# Side-chain replacements in a minibinder against plasmid stabilization protein

The starting design is a helical minibinder of 91 residues. Its first helix rests against the helices of the target, plasmid stabilization protein, while its second runs across the target's strands and neighbouring loops. All structures and binding effects described here come from computation, not experiment.

Target sequence: MDIELTNFFKKKAQKLIKKDPSLNSALKKQINLFRSNPFYPSLHLHKLQGKRSEQYAIKIKSDLRALSIKSMDKKDTYIFFDLVTHDEY

Starting binder sequence: GSSPESLEDWKRDLDEGLRDSPLEREIERLHGEEVRYAMRIMRAERAAAAAASSGSPSEGAVSPEEYRRLRTNFSKTAKALREAKAKKAAQ

Computed backbone of the complex, before any changes:
């Protein structure tokens, strides 16, 4: 499995890391776990519904979630494109 | 550590995302467009598969013309993104 990060995701991650430096290790850990086994219980992986259908959410820490989609043209690849709080779904 | 490169790549990718240039802004825009087209296409394909199974229309269906337009736009955006990324790598 491969992981791709959009530039928007990277910029948003760095803004959040500036406010909470512990988030850097949490993001790296949770995305690494997802790469190894997306079904690790601590990820709380779920596919979103409605307007966000086809999007997958994993828990990073507290209320923060990372959003991804499966790549259409790259085999076994997920593209992380946003970081949101639960209220922002 | 023997995970394939993910930790070091993670740090480098984040550092690169902080650089501000016209090319980096273009890559960001193209990536966002690609993701949005991909989501619309996948919803349409899922709706078509569900409709075929049930024999009834399914939520999220699009016309054949709209589907072709989405596929064309995705392909153009994906190509532009690959080209922009290649240009960045050559710098």

In binder helix 1, W10 lies against target L5, L27, K28 and I31. In helix 2, E28 forms a salt bridge with target K11, and H31 meets target E4 and T6. Binder V35, A38, M39, I41 and M42 then cover a nonpolar patch formed by target I69, M72 and F81. Helix 3 contributes F74, against target M72 and D73, and K85, paired with target E4.

## 1. P4Q and M42L

With P4Q and M42L, the predicted association of the starting binder with the target deteriorates. Binder P4 has no persistent target contact, whereas M42 rests on target E54, I69 and M72. The mutant cannot be placed reliably on the target. Branched leucine may fit less well than flexible methionine, or losing proline may alter the start of helix 1, but the effects cannot be separated. Neither replacement is kept.

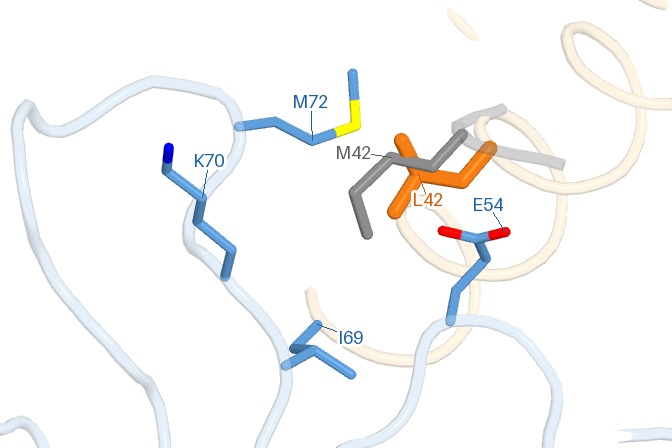
Binder M42L beside target E54, I69, K70 and M72, with the old side chain gray, the new one orange and target residues blue. In every panel, a dashed line is a polar contact in that particular model; a bond that most other predictions lack is treated as absent in the text.

## 2. A78F

With A78F installed, the design is expected to prove a far inferior binder. Binder A78, in helix 3, only grazes target D73, and the mutant has no dependable bound arrangement. A large aromatic ring plausibly lacks room here and would be a poor neighbour for a carboxylate. The starting design remains the running best.

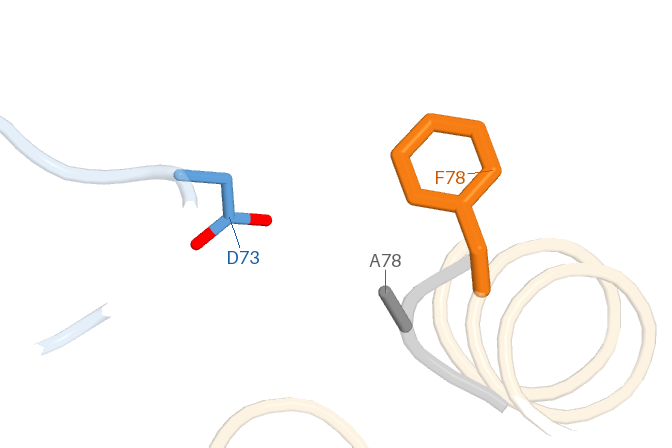
Binder A78F near target D73, with the mutant laid onto the earlier design's pose.

## 3. M39L

Against the target, M39L makes for a better predicted binder. In helix 2, methionine contacts target Q55 and I69. Leucine keeps both and adds target E54, although binder H31 stops packing against target E4. Leucine favors helices and has fewer rotatable bonds to immobilize, which may let it fill this site at lower cost. The mutant becomes the running best.

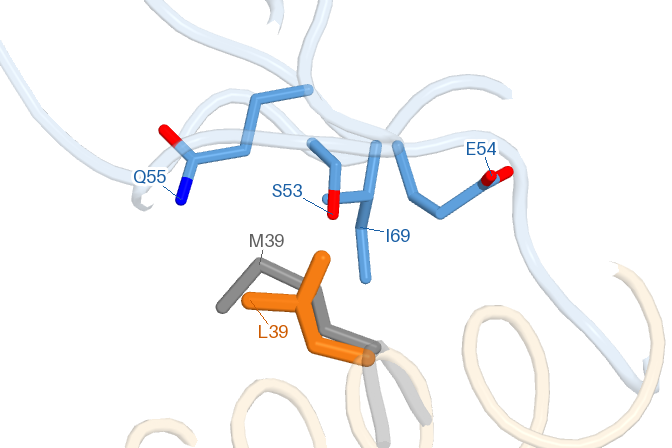
Binder M39L with target S53, E54, Q55 and I69.

## 4. K11M

For binding to the target, K11M is predicted to be beneficial. The lysine in helix 1 makes no lasting target contact, while methionine lies against target K28. Nearby, binder W10 gains target K10, binder L14 trades target K10 for I17, and binder D15 hydrogen-bonds to target N24. Binder L18 and R46 lose their packing against target Q14 and E54, respectively. A neutral chain can probably lie along the hydrocarbon part of target K28 where another lysine would be repelled. K11M is carried forward with M39L.

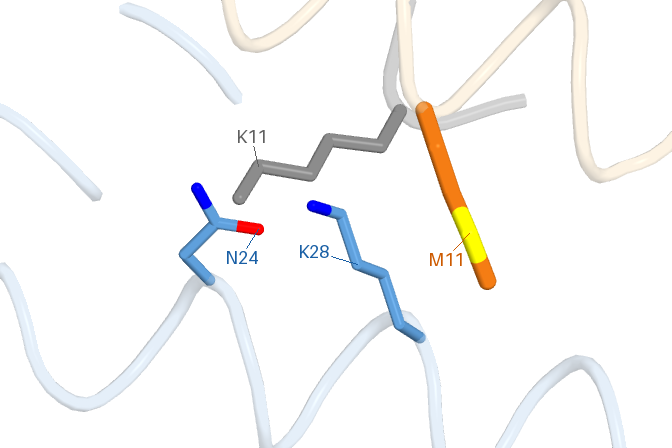
Binder K11M with target N24 and K28.

## 5. G32D

If the binder takes on G32D, its engagement with the target is expected to be impaired. The glycine in helix 2 has no stable target contact, and aspartate merely brushes target T6 and F8, while binder L18 regains target Q14. An unpaired charge beside an aromatic ring may be costly, but such slight contacts offer little explanation. Glycine stays.

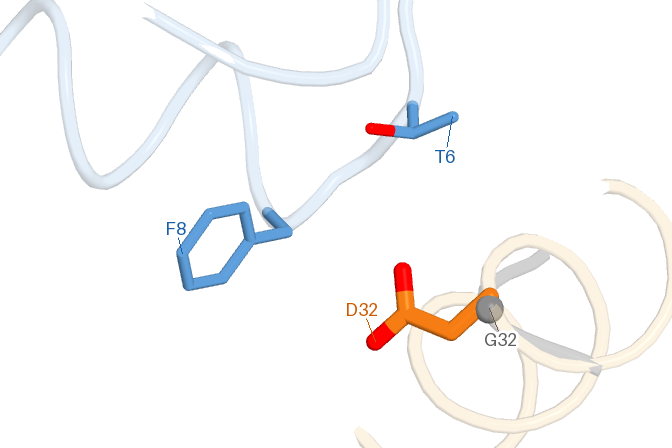
Binder G32D with target T6 and F8.

## 6. H31T

With H31T, the modelled association with the target deteriorates sharply. In the running best, binder H31 leans on target T6 and hydrogen-bonds to the backbone of target N7. With threonine, the binder's placement becomes uncertain. This short, β-branched side chain probably cannot reach that backbone, and it is also less suited to a helix. The replacement is dropped.

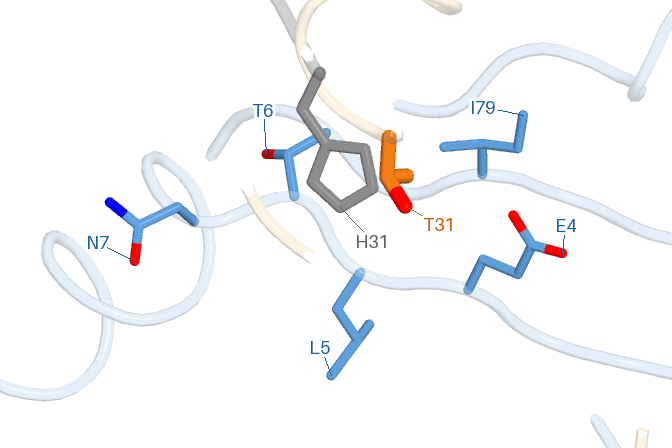
Binder H31T with target E4, L5, T6, N7 and I79.

## 7. L39F and I41L

With L39F and I41L installed, the design is predicted to prove a much inferior binder. Beforehand, binder L39 fits against target E54, Q55 and I69, and binder I41 against target M72. Afterward, no trustworthy complex emerges. Phenylalanine may overfill a site that accepts methionine and leucine, though the shifted branch at position 41 could also be responsible. Neither is retained.

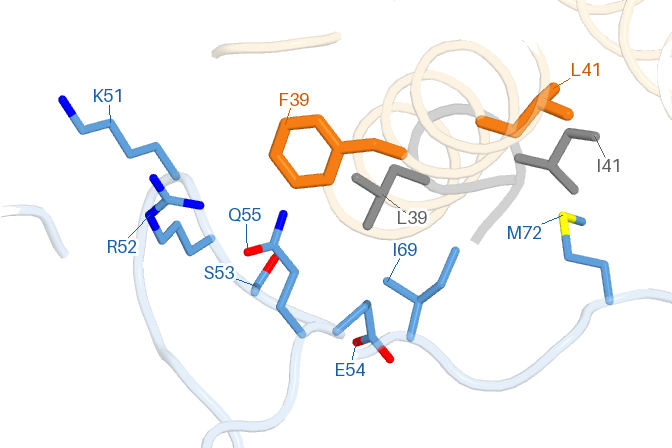
Binder L39F and I41L with target K51 through Q55, I69 and M72.

## 8. L7M

Against the target, L7M makes for essentially unchanged predicted binding. Leucine, early in helix 1, touches target I31, N32 and R35. Methionine keeps I31 and R35 but exchanges N32 for target I3, while binder W10 and L14 lose target F9 and A13, respectively. The site appears to accept either nonpolar chain, with gains and losses balancing. The running best keeps leucine.

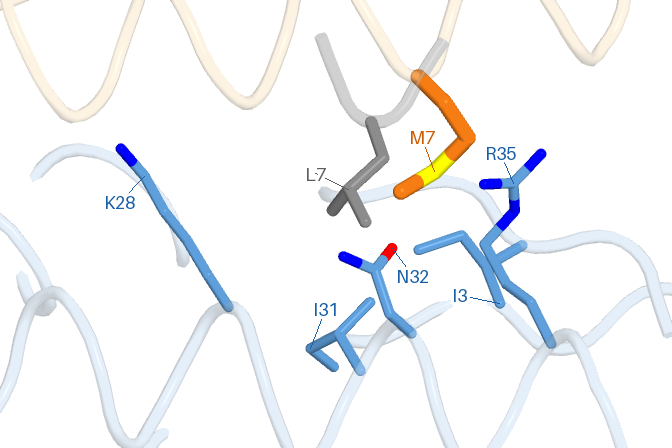
Binder L7M with target I3, K28, I31, N32 and R35.

## 9. M42E

For binding to the target, M42E is computed to be strongly detrimental. Binder M42 covers target E54 and I69. Glutamate loses I69 and brings its negative charge close to that of E54. Lost nonpolar contact and added repulsion likely outweigh the gains elsewhere, a backbone hydrogen bond between binder L18 and target Q14 and packing of binder R46 against target E54. Methionine stays.

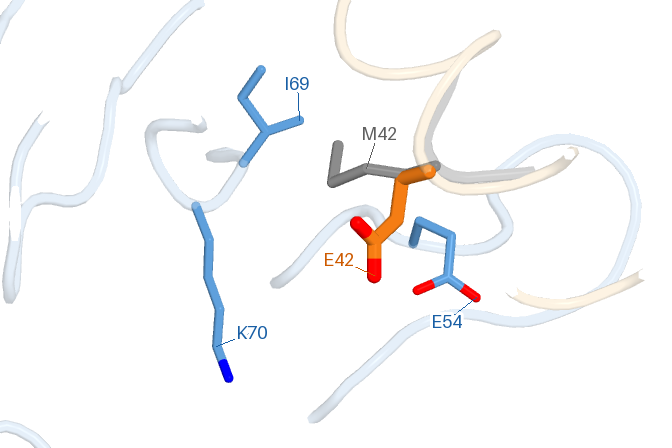
Binder M42E with target E54, I69 and K70.

## 10. H31Q and R46H

If the binder takes on H31Q and R46H, its engagement with the target is predicted to be enhanced. Like histidine, binder Q31 contacts target T6 and hydrogen-bonds to the backbone of target N7. At binder position 46, arginine forms a salt bridge with target E54 but sits near the like charge of target K47, whereas histidine only skims E54. Binder E34 also ceases to lie close to target E4. Reduced repulsion or a better fit of glutamine could explain the gain, so neither replacement can be credited alone. Both enter the running best.

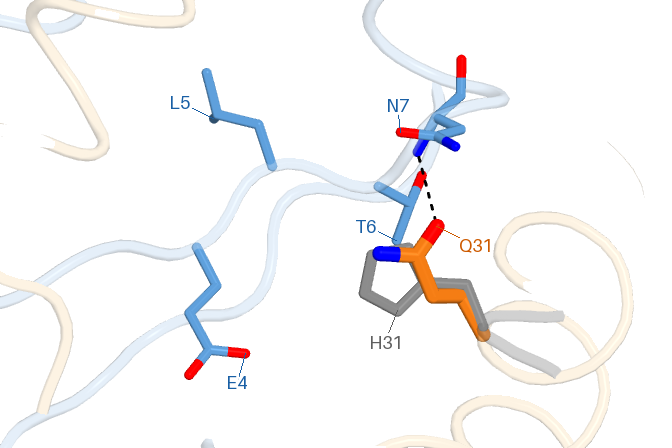
Binder H31Q with target E4, L5, T6 and N7.

## 11. E28N

With E28N, the computed association with the target weakens. Binder E28 extends along target N7, F8 and K11 and forms a salt bridge with the lysine. The shorter, neutral asparagine retains only N7, and binder L14 loses target I17. Both reach and negative charge probably matter here. Glutamate is retained.

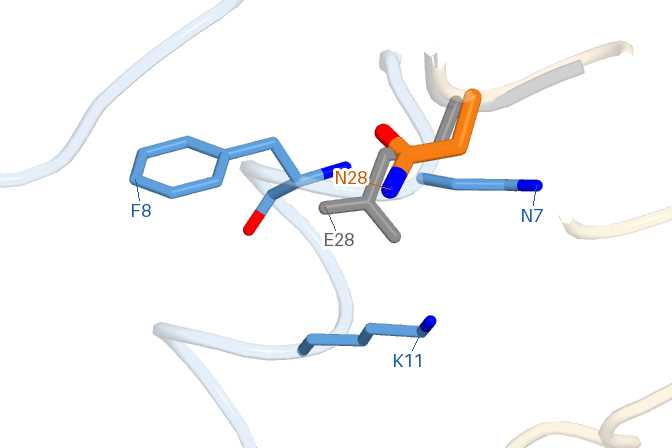
Binder E28N with target N7, F8 and K11.

## 12. Q31T

With Q31T installed, the design is expected to prove a markedly inferior binder. Threonine still touches target T6 but lacks glutamine's hydrogen bond to the backbone of target N7. Since it fares badly in place of either histidine or glutamine, the position appears to need a polar side chain long enough to make that bond. The running best keeps Q31.

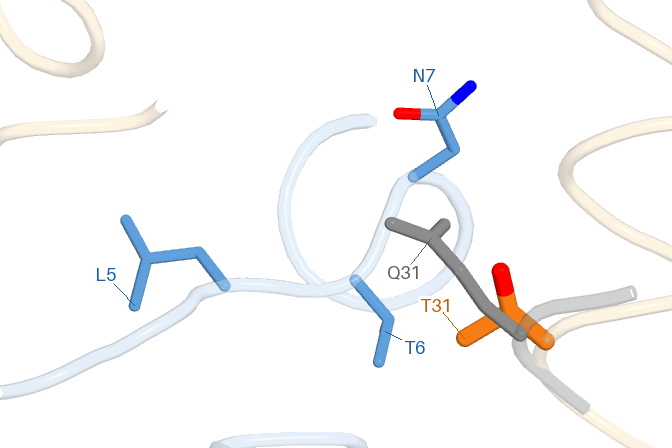
Binder Q31T with target L5, T6 and N7.

## 13. D13M and A61M

Against the target, D13M and A61M make for a binder of about the same predicted strength. Binder D13 has a backbone hydrogen bond with target Q14, while methionine instead rests on target L5. Binder loop position 61 has no regular target contact in either form. Elsewhere, binder E5 gains a backbone hydrogen bond with target K28, and binder L7 and M11 meet target N24. Binder W10, M11 and L14 lose target K10, K28 and I17, respectively. Helix 1 seems to swap one set of contacts for a comparable one, and neither replacement is kept.

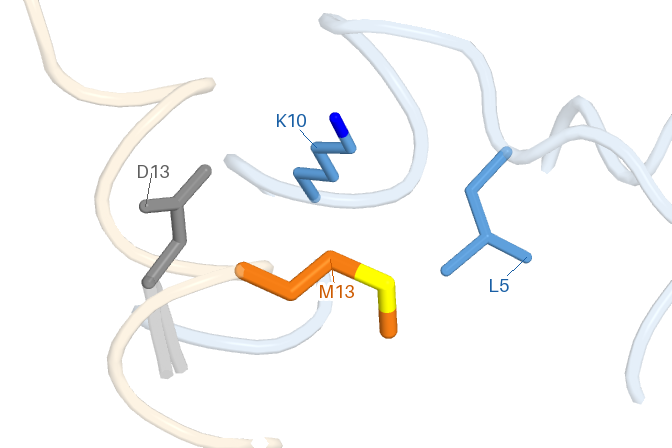
Binder D13M with target L5 and K10.

## 14. E28N and G32D

For binding to the target, E28N with G32D is predicted to be detrimental. Binder N28 touches and hydrogen-bonds to target N7, but the contact with target F8 and the salt bridge to target K11 are again missing. Binder D32, like glycine, finds no steady partner. Binder R82 gains a salt bridge with target D73, while binder E24 and R43 lose backbone hydrogen bonds with target N7 and S53, respectively. The outcome agrees with that of each replacement alone, and both are discarded.

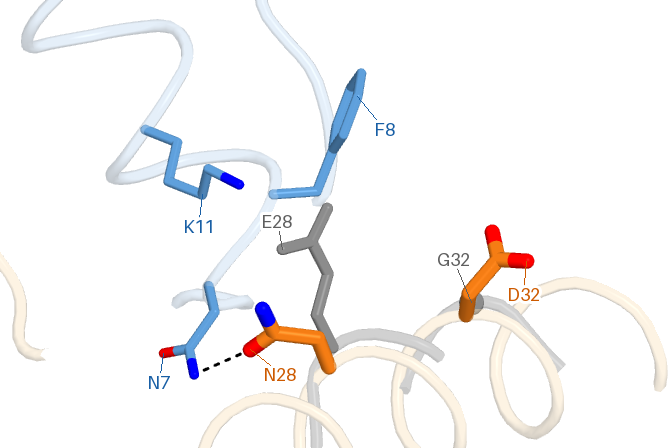
Binder E28N and G32D with target N7, F8 and K11.

## 15. G32D and H46R

If the binder takes on G32D and H46R, its modelled engagement with the target is roughly preserved. Where histidine only skims target E54, arginine restores both the salt bridge and the proximity to target K47, effects that may cancel. Binder position 32 stays out of regular contact. Aspartate may be tolerated in this setting, or arginine may offset its cost. The running best is unchanged.

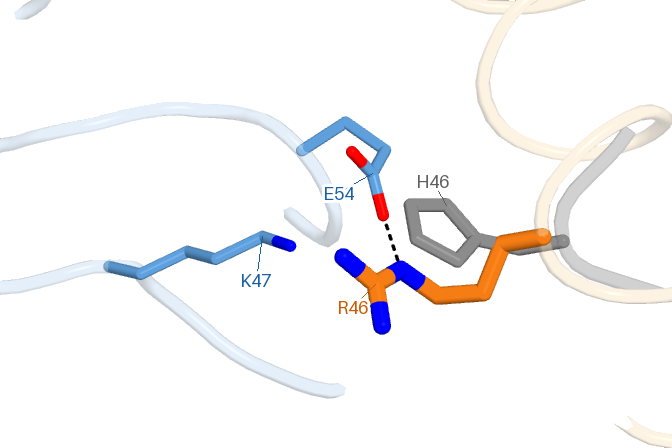
Binder H46R with target K47 and E54.

## 16. R43V

With R43V, the predicted association with the target seems to hold. Binder R43 hydrogen-bonds to the backbone of target K51 and S53 and to the S53 side chain, whereas valine makes only glancing contact with target S53 and E54. These bonds to a loop may bring little net benefit, because water can replace them and ordering an arginine has a cost. The replacement is not carried forward.

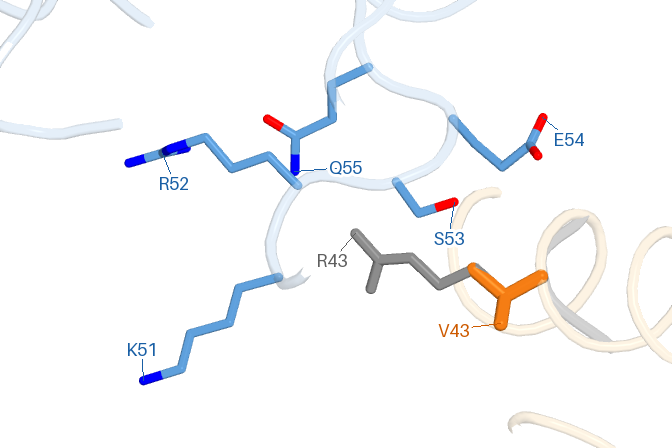
Binder R43V with target K51, R52, S53, E54 and Q55.

## 17. G32D and K85R

With G32D and K85R installed, the design is expected to prove a roughly equivalent binder. In the running best, K85 of helix 3 scarcely reaches target E4. Arginine forms a salt bridge with it but also approaches the positive target K74, so attraction and repulsion may balance. Binder position 32 again has no lasting contact, and its contribution cannot be separated. Neither replacement is adopted.

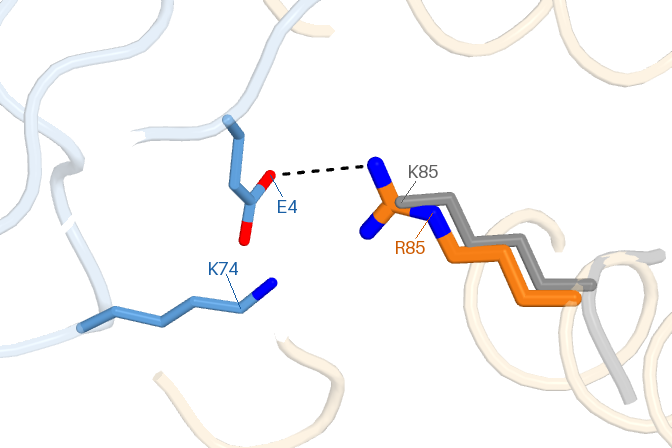
Binder K85R with target E4 and K74.

## The final design

The best design overall is mutant 10, which carries K11M, H31Q, M39L and R46H. It is predicted to bind far better than the starting design, and its interface is modelled with confidence.

Final binder sequence: GSSPESLEDWMRDLDEGLRDSPLEREIERLQGEEVRYALRIMRAEHAAAAAASSGSPSEGAVSPEEYRRLRTNFSKTAKALREAKAKKAAQ

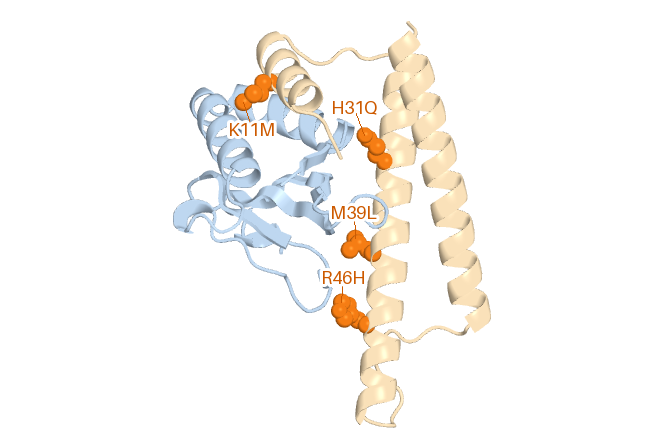
The whole final complex, with the target pale blue, the binder pale orange and the side chains that differ from the start as orange spheres.

## What this target wants from a binder

The predictions favor nonpolar side chains of moderate size on helix 2, over target I69, M72 and F81. Leucine is preferred to methionine at binder position 39, and methionine serves at 42, alongside the untested V35 and A38. Earlier in that helix, they favor glutamate at 28 to pair with target K11, and glutamine or histidine at 31 to reach the backbone of target N7. On helix 1, around the untested W10, they favor methionine at 11 against target K28 and accept leucine or methionine at 7. Polar contacts from binder positions 43, 46 and 85 appear less decisive.

The clearest binder residues to avoid are threonine at 31, glutamate at 42 beside target E54, and phenylalanine at 78. L39F with I41L is also strongly disfavored, though only tested as a pair. Asparagine at 28 and the pairing of P4Q with M42L carry smaller predicted penalties, and aspartate at 32 is unfavorable alone and at best neutral in combination.